# Covering the Phe180 groove of a Desulfovibrionaceae CDP-ME kinase

The surface to be covered is a groove on 4-diphosphocytidyl-2-C-methyl-D-erythritol kinase from Desulfovibrionaceae. One wall is a target helix carrying Trp176, Ala179 and Phe180, and another is the helix with Ser216, Val217 and Lys220. Strands bearing Phe6, Cys8 and Glu17 lie nearby, as does an edge strand running from Thr189 to Cys195. Charged residues, among them Lys183, Glu187, Arg208 and Arg226, ring the apolar parts.

Target sequence: MNLNLFICGLREDGYHELDSIFLPLPEPHDTLTITREAKPGFRMSSSVKALETMHTTLHSAYDKFCEATGTNPGLRLHLEKGIPSGAGLGGGSSDAAAFLQFLNENAGENALPQERLHRIATAVGADVPFFLMNSPAHASGIGEKLRRVSLDLRGLSLLLLCPPVHVPTNWAYKAWDKAFLAKNHDEKTSESLTCRASTGKCFPCSERLLLNSFESVVFKAYPKLRSLKEELLLSGAASAVMSGSGASLFALFRSYSTASRVAKRLQQAGLSIYLHSFDAGV

The binder is a 67-residue minibinder. Its helix 1 lies in the groove, its strand 1 runs beside the target's edge strand, and its strands 2 and 3 face the loops around Phe203 and Arg208.

Starting binder: MFRRRDDGKTVTLEQVLPNADDATVEFRADYLIARAVRKLDGVLVLAAIEAERRGDNVYLRVTVTRL

Predicted starting complex, target first:
Amino acid sequence: MNLNLFICGLREDGYHELDSIFLPLPEPHDTLTITREAKPGFRMSSSVKALETMHTTLHSAYDKFCEATGTNPGLRLHLEKGIPSGAGLGGGSSDAAAFLQFLNENAGENALPQERLHRIATAVGADVPFFLMNSPAHASGIGEKLRRVSLDLRGLSLLLLCPPVHVPTNWAYKAWDKAFLAKNHDEKTSESLTCRASTGKCFPCSERLLLNSFESVVFKAYPKLRSLKEELLLSGAASAVMSGSGASLFALFRSYSTASRVAKRLQQAGLSIYLHSFDAGV
Amino acid sequence: MFRRRDDGKTVTLEQVLPNADDATVEFRADYLIARAVRKLDGVLVLAAIEAERRGDNVYLRVTVTRL
Repeated sequence: MNLNLFICGLREDGYHELDSIFLPLPEPHDTLTITREAKPGFRMSSSVKALETMHTTLHSAYDKFCEATGTNPGLRLHLEKGIPSGAGLGGGSSDAAAFLQFLNENAGENALPQERLHRIATAVGADVPFFLMNSPAHASGIGEKLRRVSLDLRGLSLLLLCPPVHVPTNWAYKAWDKAFLAKNHDEKTSESLTCRASTGKCFPCSERLLLNSFESVVFKAYPKLRSLKEELLLSGAASAVMSGSGASLFALFRSYSTASRVAKRLQQAGLSIYLHSFDAGV
Repeated sequence: MFRRRDDGKTVTLEQVLPNADDATVEFRADYLIARAVRKLDGVLVLAAIEAERRGDNVYLRVTVTRL
């Protein structure tokens, strides 16, 4: 999950420069059940039947690991999906990371050093190395450069809201690019002197802790997501933000009782909700 | 409590946006915040946004403080 996400620029090769804080959450989660088989190769089933006919990140993880190690273990994997697909939560990337870790832990003499495993993880998906690290992390570059960070979120409660809305990641990047490029070629004002303004605002003059560069373009196309974020803030969230390219939203509350009351109300309205407390002793 | 610390490193960026609609101002504010964040070595930041429409121009200021 992205606590924040900044798109800092568009590169000439079409990739985006990113700055983001990733936070692992215990819920929602997927479950992998792996059985060894004598016949070499990878066989997969899923609680989501559509995935059984796809080349998934799990297939990519198997293929790239086996290529790197010269192995072909016989495996059957059942995927029980708990993370909503297309929710901006990296469910497929988390599955791939867990599977790579399993493969390497069970490779015996063929086990790869963590540096090589990280390179395989990056090749499977940009977010996979984060889930392999499984700790709060700062991501930079195009999302592949990770360092561990310490976050003190004790006493806060996190409410995760997964609306039944799909925002395609490629579309979100293209929408961002369109907005970015619309003025950059005409701009000679980027270094203009400005005056201190006191009134006449077209935005709320407010402080923001959590930010996501996708929100302005995504909320324009998906205005109900903006309304849900505003509802979280009006309900007493200290901060709220969209996760990744969406459509999941999350909020930080200073009070568990307030967060729990808001969660119950949204669940009664038929929304998928997850609540996490950052108290010590988790 | 997400409160600004007095000893936090701060970056202020300003831009004048001619004939910008509200959606354009919102995008540019977020982009200026992202540029300011690149200049900071912090895990979390606090961003303040000020915008004023004067005639055909919007005067935009973002102030980003490292926590």

Every complex here is a computer model, and every verdict on binding is a prediction from such models, not a measurement.

## Helix 1 over Trp176 and Phe180

Trial 1 makes one substitution in binder helix 1, arginine 28 to tryptophan. The arginine forms a salt bridge with target Glu187.

The calculation sees no real difference, and the starting design remains the running best. Trp28 gives up the salt bridge and rests on target Phe180 and Lys183 instead. Aromatic contact with Phe180 probably makes up for the lost charge pair.

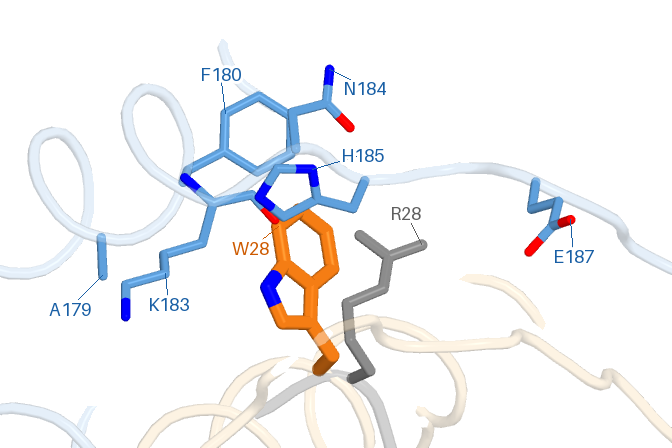
Close-up of arginine 28 to tryptophan, with the old side chain gray, the new one orange and target residues including Phe180, Lys183 and Glu187 blue. Only one of the repeated predictions is pictured each time, with dashes for its possible hydrogen bonds; the text follows the consensus of the predictions, so the two can differ.

Trial 2 combines four substitutions: phenylalanine 27 to tyrosine, arginine 38 to valine, leucine 44 to phenylalanine and arginine 53 to alanine. Phe27 sits against target Trp176, Ala179, Phe180 and Val217. Arg38 pairs with Glu17 and hydrogen-bonds to the backbone of Cys8. Leu44 and Arg53 only graze Asn4 and Cys202.

The set is predicted to weaken binding severely, so it is dropped. The model no longer places the binder reliably, and no new contacts can be read. Losing Arg38's charge opposite Glu17 may contribute, but the set doesn't show which change matters.

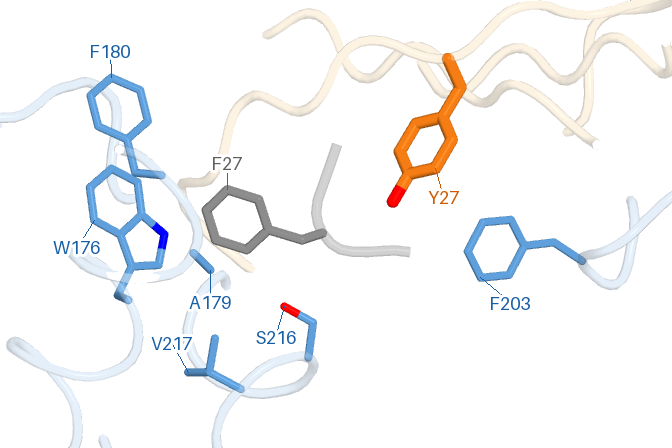
Close-up of phenylalanine 27 to tyrosine, the variant laid onto the earlier design's pose, near target Trp176, Ala179, Phe180 and Val217.

Trial 3 pairs phenylalanine 27 to serine with alanine 29 to arginine. Phe27 has the same apolar neighbors as before, while Ala29 has no lasting contact with the target.

This pair is strongly disfavored by the calculation, and the running best stands. Again the binder has no dependable placement. Serine is small and polar, and probably fills little of the space the ring occupied, though Arg29 can't be cleared of blame.

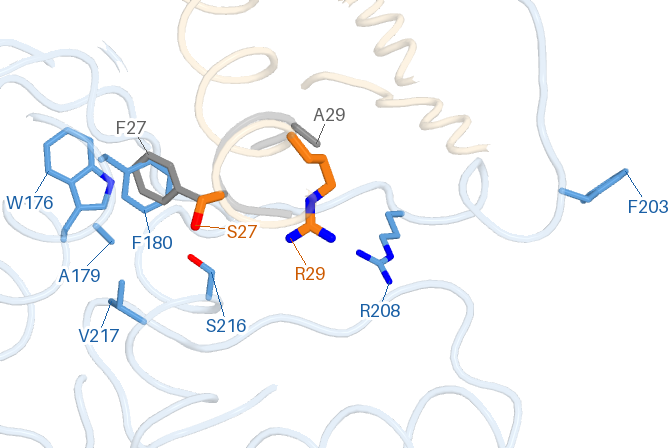
Close-up of phenylalanine 27 to serine and alanine 29 to arginine, near target Trp176, Ala179, Phe180 and Arg208.

## Strand 2 and the groove beside it

Trial 4 moves to binder strand 2, with alanine 47 to serine and arginine 53 to asparagine. Ala47 shares a backbone-to-backbone hydrogen bond with target Arg208 and touches Leu211. Arg53 merely brushes Cys202.

Affinity is expected to fall, and the pair is not kept. The binder settles in a different pose, where neither Ser47 nor Asn53 holds a steady contact. A polar serine may suit the neighborhood of Leu211 less well than alanine, but the two changes can't be separated.

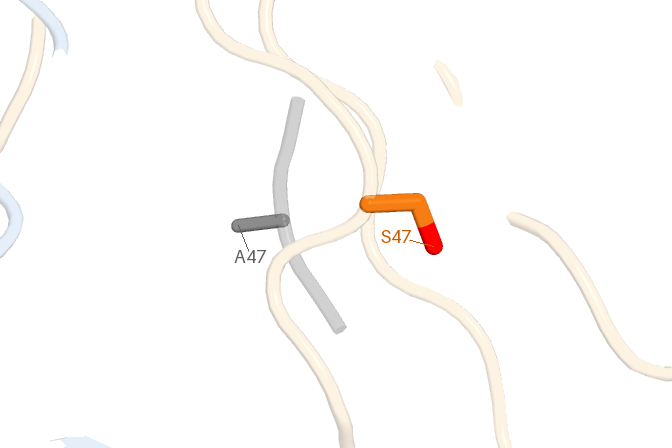
Close-up of alanine 47 to serine, the old binder laid onto the new pose, with no target residue close enough to be drawn.

Trial 5 returns to helix 1 with phenylalanine 27 to tyrosine alone. The phenylalanine still lies on target Trp176, Ala179, Phe180 and Val217.

The single change is enough for a large predicted loss, and the running best is unchanged. The model offers no trustworthy new contacts. The likely trouble is the added hydroxyl, which makes the ring both larger and more polar at a mostly apolar site.

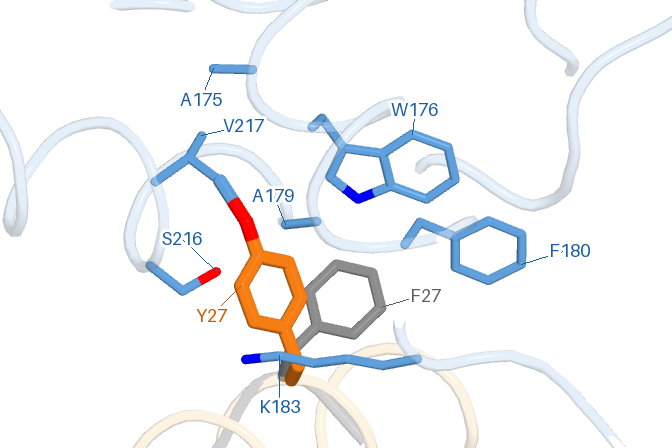
Close-up of phenylalanine 27 to tyrosine, with target Trp176, Ala179, Phe180, Ser216 and Val217.

Trial 6 changes four positions: alanine 23 to tryptophan, valine 25 to threonine, glutamate 50 to tyrosine and glutamate 52 to histidine. On helix 1, Ala23 skims target Lys220 and Val25 rests on Phe203. On strand 2, Glu50 touches Cys205 and Glu52 touches Gly200.

The combination is predicted to bind far more weakly, and it is set aside. No reliable interface remains to inspect. The added bulk at positions 23 and 50 is one possible cause, but nothing here isolates it.

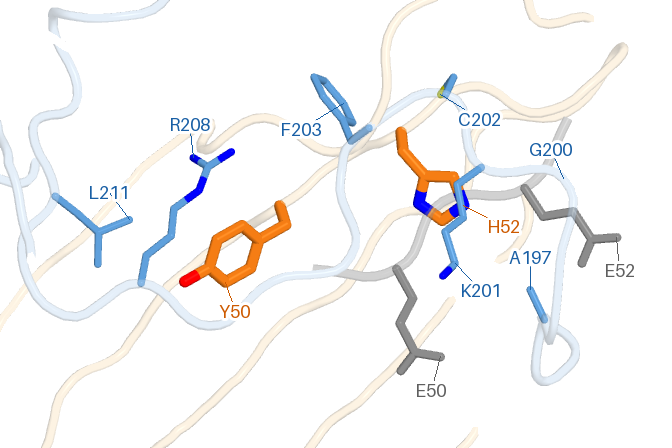
Close-up of glutamate 50 to tyrosine and glutamate 52 to histidine, the variant laid onto the earlier design's pose, near target Gly200, Cys202 and Phe203.

Trial 7 tests glutamate 50 to lysine by itself, reversing the charge beside target Cys205.

Predicted binding is essentially level, so the running best stays. Lys50 has no lasting contact and the pose shifts. Arg28 loses its salt bridge with Glu187, Arg38 its hydrogen bond to the backbone of Cys8, and Val43 its contact with Val149. These losses would suggest a weaker interface, so the contacts don't explain the tie.

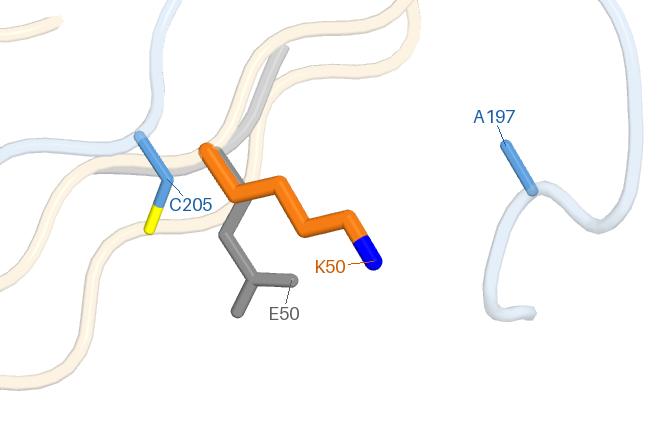
Close-up of glutamate 50 to lysine, with target Ala197 and Cys205.

## Helix 1, from its apolar face to its charged edge

Trial 8 is phenylalanine 27 to alanine, which removes the ring from target Trp176, Ala179, Phe180 and Val217 without adding a polar group.

The calculation disfavors it heavily, and the phenylalanine stays. The binder's placement becomes unreliable once more. Alanine is apolar but small, so unfilled space is the probable problem.

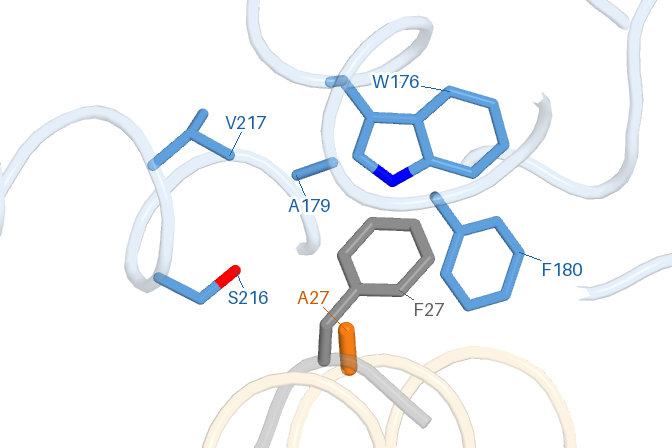
Close-up of phenylalanine 27 to alanine, with target Trp176, Ala179, Phe180, Ser216 and Val217.

Trial 9 joins glutamate 26 to tyrosine on helix 1 with arginine 61 to alanine on strand 3. Glu26 touches target Ser216 and forms a salt bridge with Arg226. Arg61 sits near target Arg196, a like charge.

The pair is predicted to weaken binding, and neither change is carried forward. Neither new residue can be placed with assurance. Losing the negative charge opposite Arg226 is a plausible cost, but Ala61 arrives in the same step.

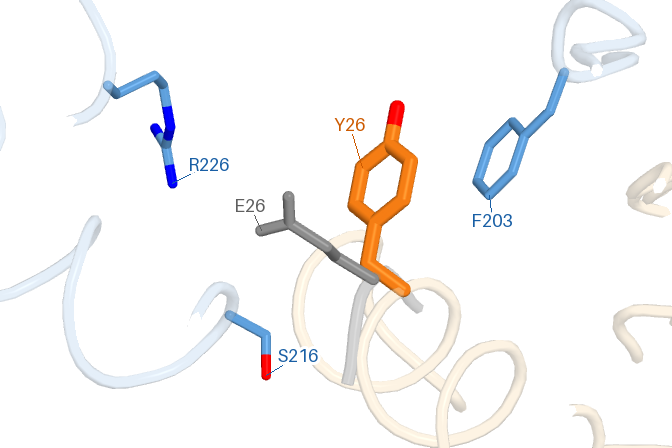
Close-up of glutamate 26 to tyrosine, with target Phe203, Ser216 and Arg226.

Trial 10 brings four substitutions: alanine 23 to leucine, arginine 28 to tryptophan, isoleucine 33 to valine and asparagine 57 to arginine. Ala23 barely reaches target Lys220, and Arg28 pairs with Glu187. Ile33 lies on Phe6 and Leu211, and Asn57, on strand 3, has no steady contact.

The set is predicted to strengthen binding and becomes the running best. Leu23 now rests on Lys220, Trp28 on Phe180 and Lys183, and Val33 keeps both of its neighbors. Arg57 still has no steady partner. Arg35 gains a hydrogen bond to the backbone of Cys8 as Arg38 loses its own, and Ala47 leaves Leu211. Since tryptophan 28 alone is a tie in trial 1, the gain probably needs something more, perhaps Leu23's larger apolar surface.

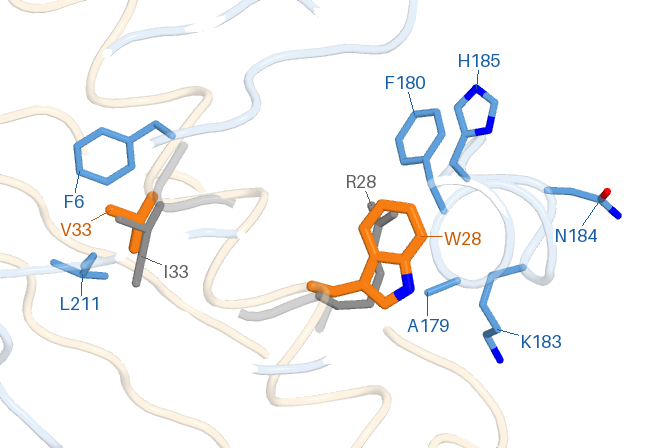
Close-up of arginine 28 to tryptophan and isoleucine 33 to valine, with target Phe6, Phe180, Lys183 and Leu211.

Trial 11 builds on that design with glutamate 14 to leucine, glutamate 26 to aspartate, phenylalanine 27 to tryptophan and alanine 34 to threonine. Glu14, on strand 1, lightly touches target Leu193 and Thr194. Glu26 still pairs with Arg226, Phe27 keeps its apolar neighbors, and Ala34 lies on Phe6 and Cys8.

Affinity is expected to drop sharply, and all four changes are discarded. The new side chains have no dependable positions. Tryptophan may be too large for the site at 27, but the other three changes leave that open.

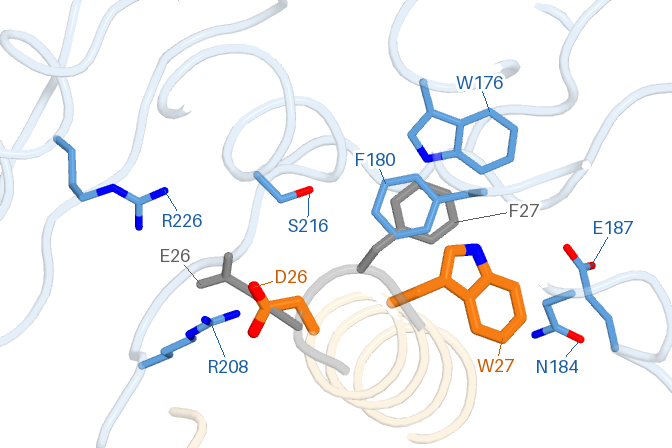
Close-up of glutamate 26 to aspartate and phenylalanine 27 to tryptophan, with target Trp176, Phe180, Ser216 and Arg226.

Trial 12 goes smaller at two of these positions, with phenylalanine 27 to valine and alanine 34 to glycine. The phenylalanine covers target Trp176, Ala179, Phe180 and Val217, and the alanine touches Phe6 and Cys8.

The calculation favors the pair, which becomes the running best. Val27 keeps Trp176, Ala179 and Phe180, while Leu23 picks up Ala179, Ser216 and Val217. Gly34 only skims its old neighbors, Tyr31 leaves Trp176, and Arg35 loses its hydrogen bond to the backbone of Cys8. The smaller valine probably lets Leu23 share the apolar surface, though the part played by Gly34 is unknown.

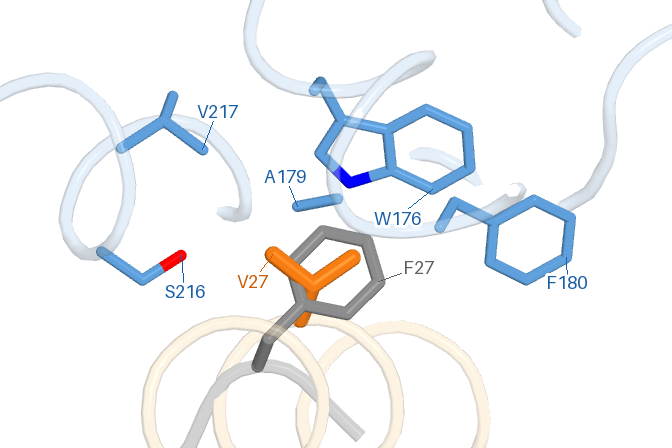
Close-up of phenylalanine 27 to valine, with target Trp176, Ala179, Phe180, Ser216 and Val217.

## Around Ser213 and the helix's first turns

Trial 13 is a single substitution, aspartate 30 to threonine. In the starting design this aspartate pairs with target Arg208, but in the running best it rests on Ser213.

The change is predicted to strengthen binding, and threonine 30 is carried forward. Thr30 keeps the contact with Ser213, and Tyr31 returns to Trp176. With the Arg208 pairing already gone, a neutral side chain probably suits the spot better than an unpaired charge.

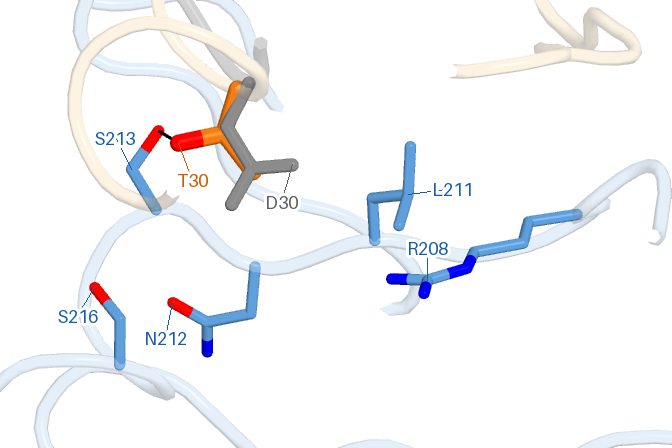
Close-up of aspartate 30 to threonine, with target Arg208, Leu211, Asn212 and Ser213.

Trial 14 combines lysine 9 to arginine, asparagine 19 to lysine, valine 27 to threonine and leucine 44 to glutamine. Lys9 hardly touches target Thr194, and Asn19 rests on Lys183. Val27 lies on Trp176, Ala179 and Phe180, and Leu44 on Leu151.

No meaningful change is predicted, so the running best is kept. Thr27 holds Val27's contacts and adds a hydrogen bond to Ser216, and Gln44 stays on Leu151. Arg9 and Lys19 have no steady contact. The pose shifts: Ile49 gains a backbone-to-backbone hydrogen bond with Ser206, while Phe2 leaves Leu153 and Leu209, and Thr24 loses its hydrogen bond to the backbone of Ala179. Gains and losses may simply cancel.

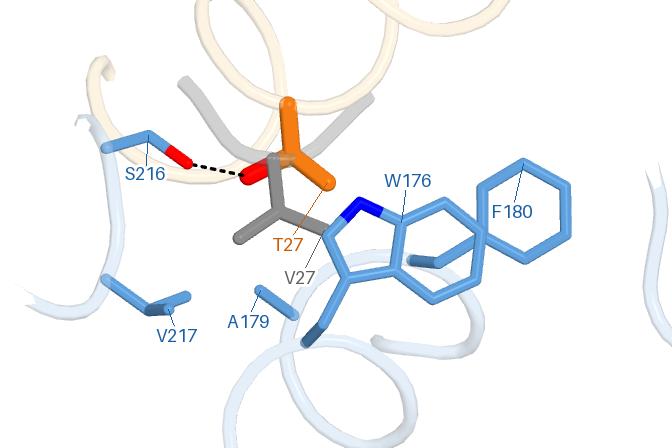
Close-up of valine 27 to threonine, with target Trp176, Ala179, Phe180, Ser216 and Val217.

Trial 15 enlarges two neighbors, leucine 23 to phenylalanine and threonine 24 to tyrosine. Leu23 covers target Ala179, Ser216, Val217 and Lys220, and Thr24 hydrogen-bonds to the backbone of Ala179.

Binding is predicted to weaken, and both changes are rejected. Phe23 keeps all of leucine's contacts, Tyr24 lies on Ala179 and Lys183, and Arg57 gains a salt bridge with Glu187. However, Thr24's hydrogen bond is gone, as is the one from Trp28 to the backbone of Phe180. Those two losses are the likeliest cost.

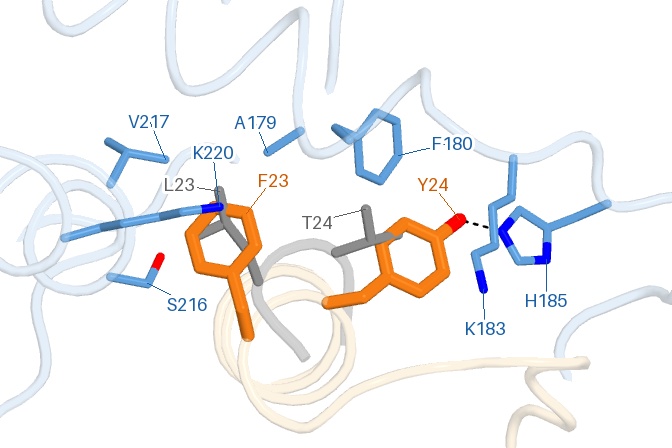
Close-up of leucine 23 to phenylalanine and threonine 24 to tyrosine, with target Ala179, Phe180, Lys183, Val217 and Lys220.

## The whole interface

The best design overall is the one set by trial 13, with a large predicted improvement over the start. It carries Leu23, Val27, Trp28, Thr30, Val33, Gly34 and Arg57.

Final binder: MFRRRDDGKTVTLEQVLPNADDLTVEVWATYLVGRAVRKLDGVLVLAAIEAERRGDRVYLRVTVTRL

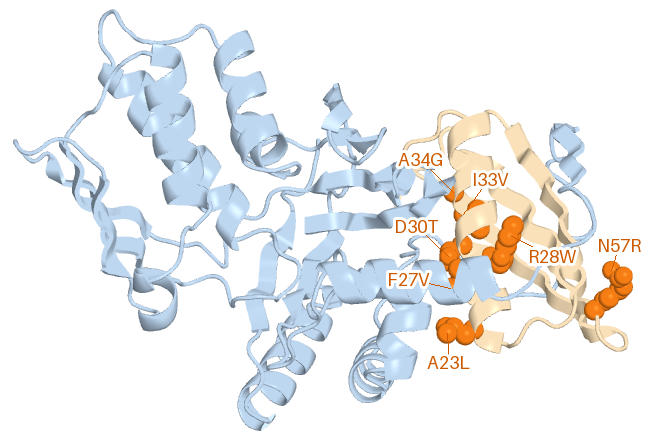
The whole final complex, with the target pale blue, the binder pale orange and the side chains that differ from the start shown as orange spheres.

## What this target wants from a binder

The predictions favor an apolar helix face over Trp176, Ala179, Phe180 and Val217, with its bulk shared between positions 23 and 27. Leucine fits at 23. At 27, phenylalanine serves the original design, and valine serves once Leu23 is present, with threonine about as good in a mixed set. Tyrosine and alanine at 27 each fail alone in the original design, while serine and tryptophan appear only in losing combinations.

Beside this patch, tryptophan 28 suits Phe180 but brings no clear gain alone. Threonine 30 is the best-supported single improvement, favoring a small neutral side chain beside Ser213. Threonine 24 is worth keeping for its hydrogen bond to the backbone of Ala179, although its replacement is tested only together with a change at 23.

Charge matters at the rim. Arg38 faces Glu17, Lys39 faces Glu191, and Arg57 pairs with Asp186 in the final model. Glutamate 26 is a sensible choice near Arg226, though both attempts to replace it include other changes. Position 50 looks tolerant, since lysine there is a tie.

Strand 1 lines up with the target's edge strand through backbone hydrogen bonds to Ser190, Ser192 and Thr194, and Ala47 does the same with Arg208. That register is worth protecting. What to avoid is extra bulk or an unpartnered polar group in the apolar groove, and any change that gives up a hydrogen bond to the target's backbone for a little more surface.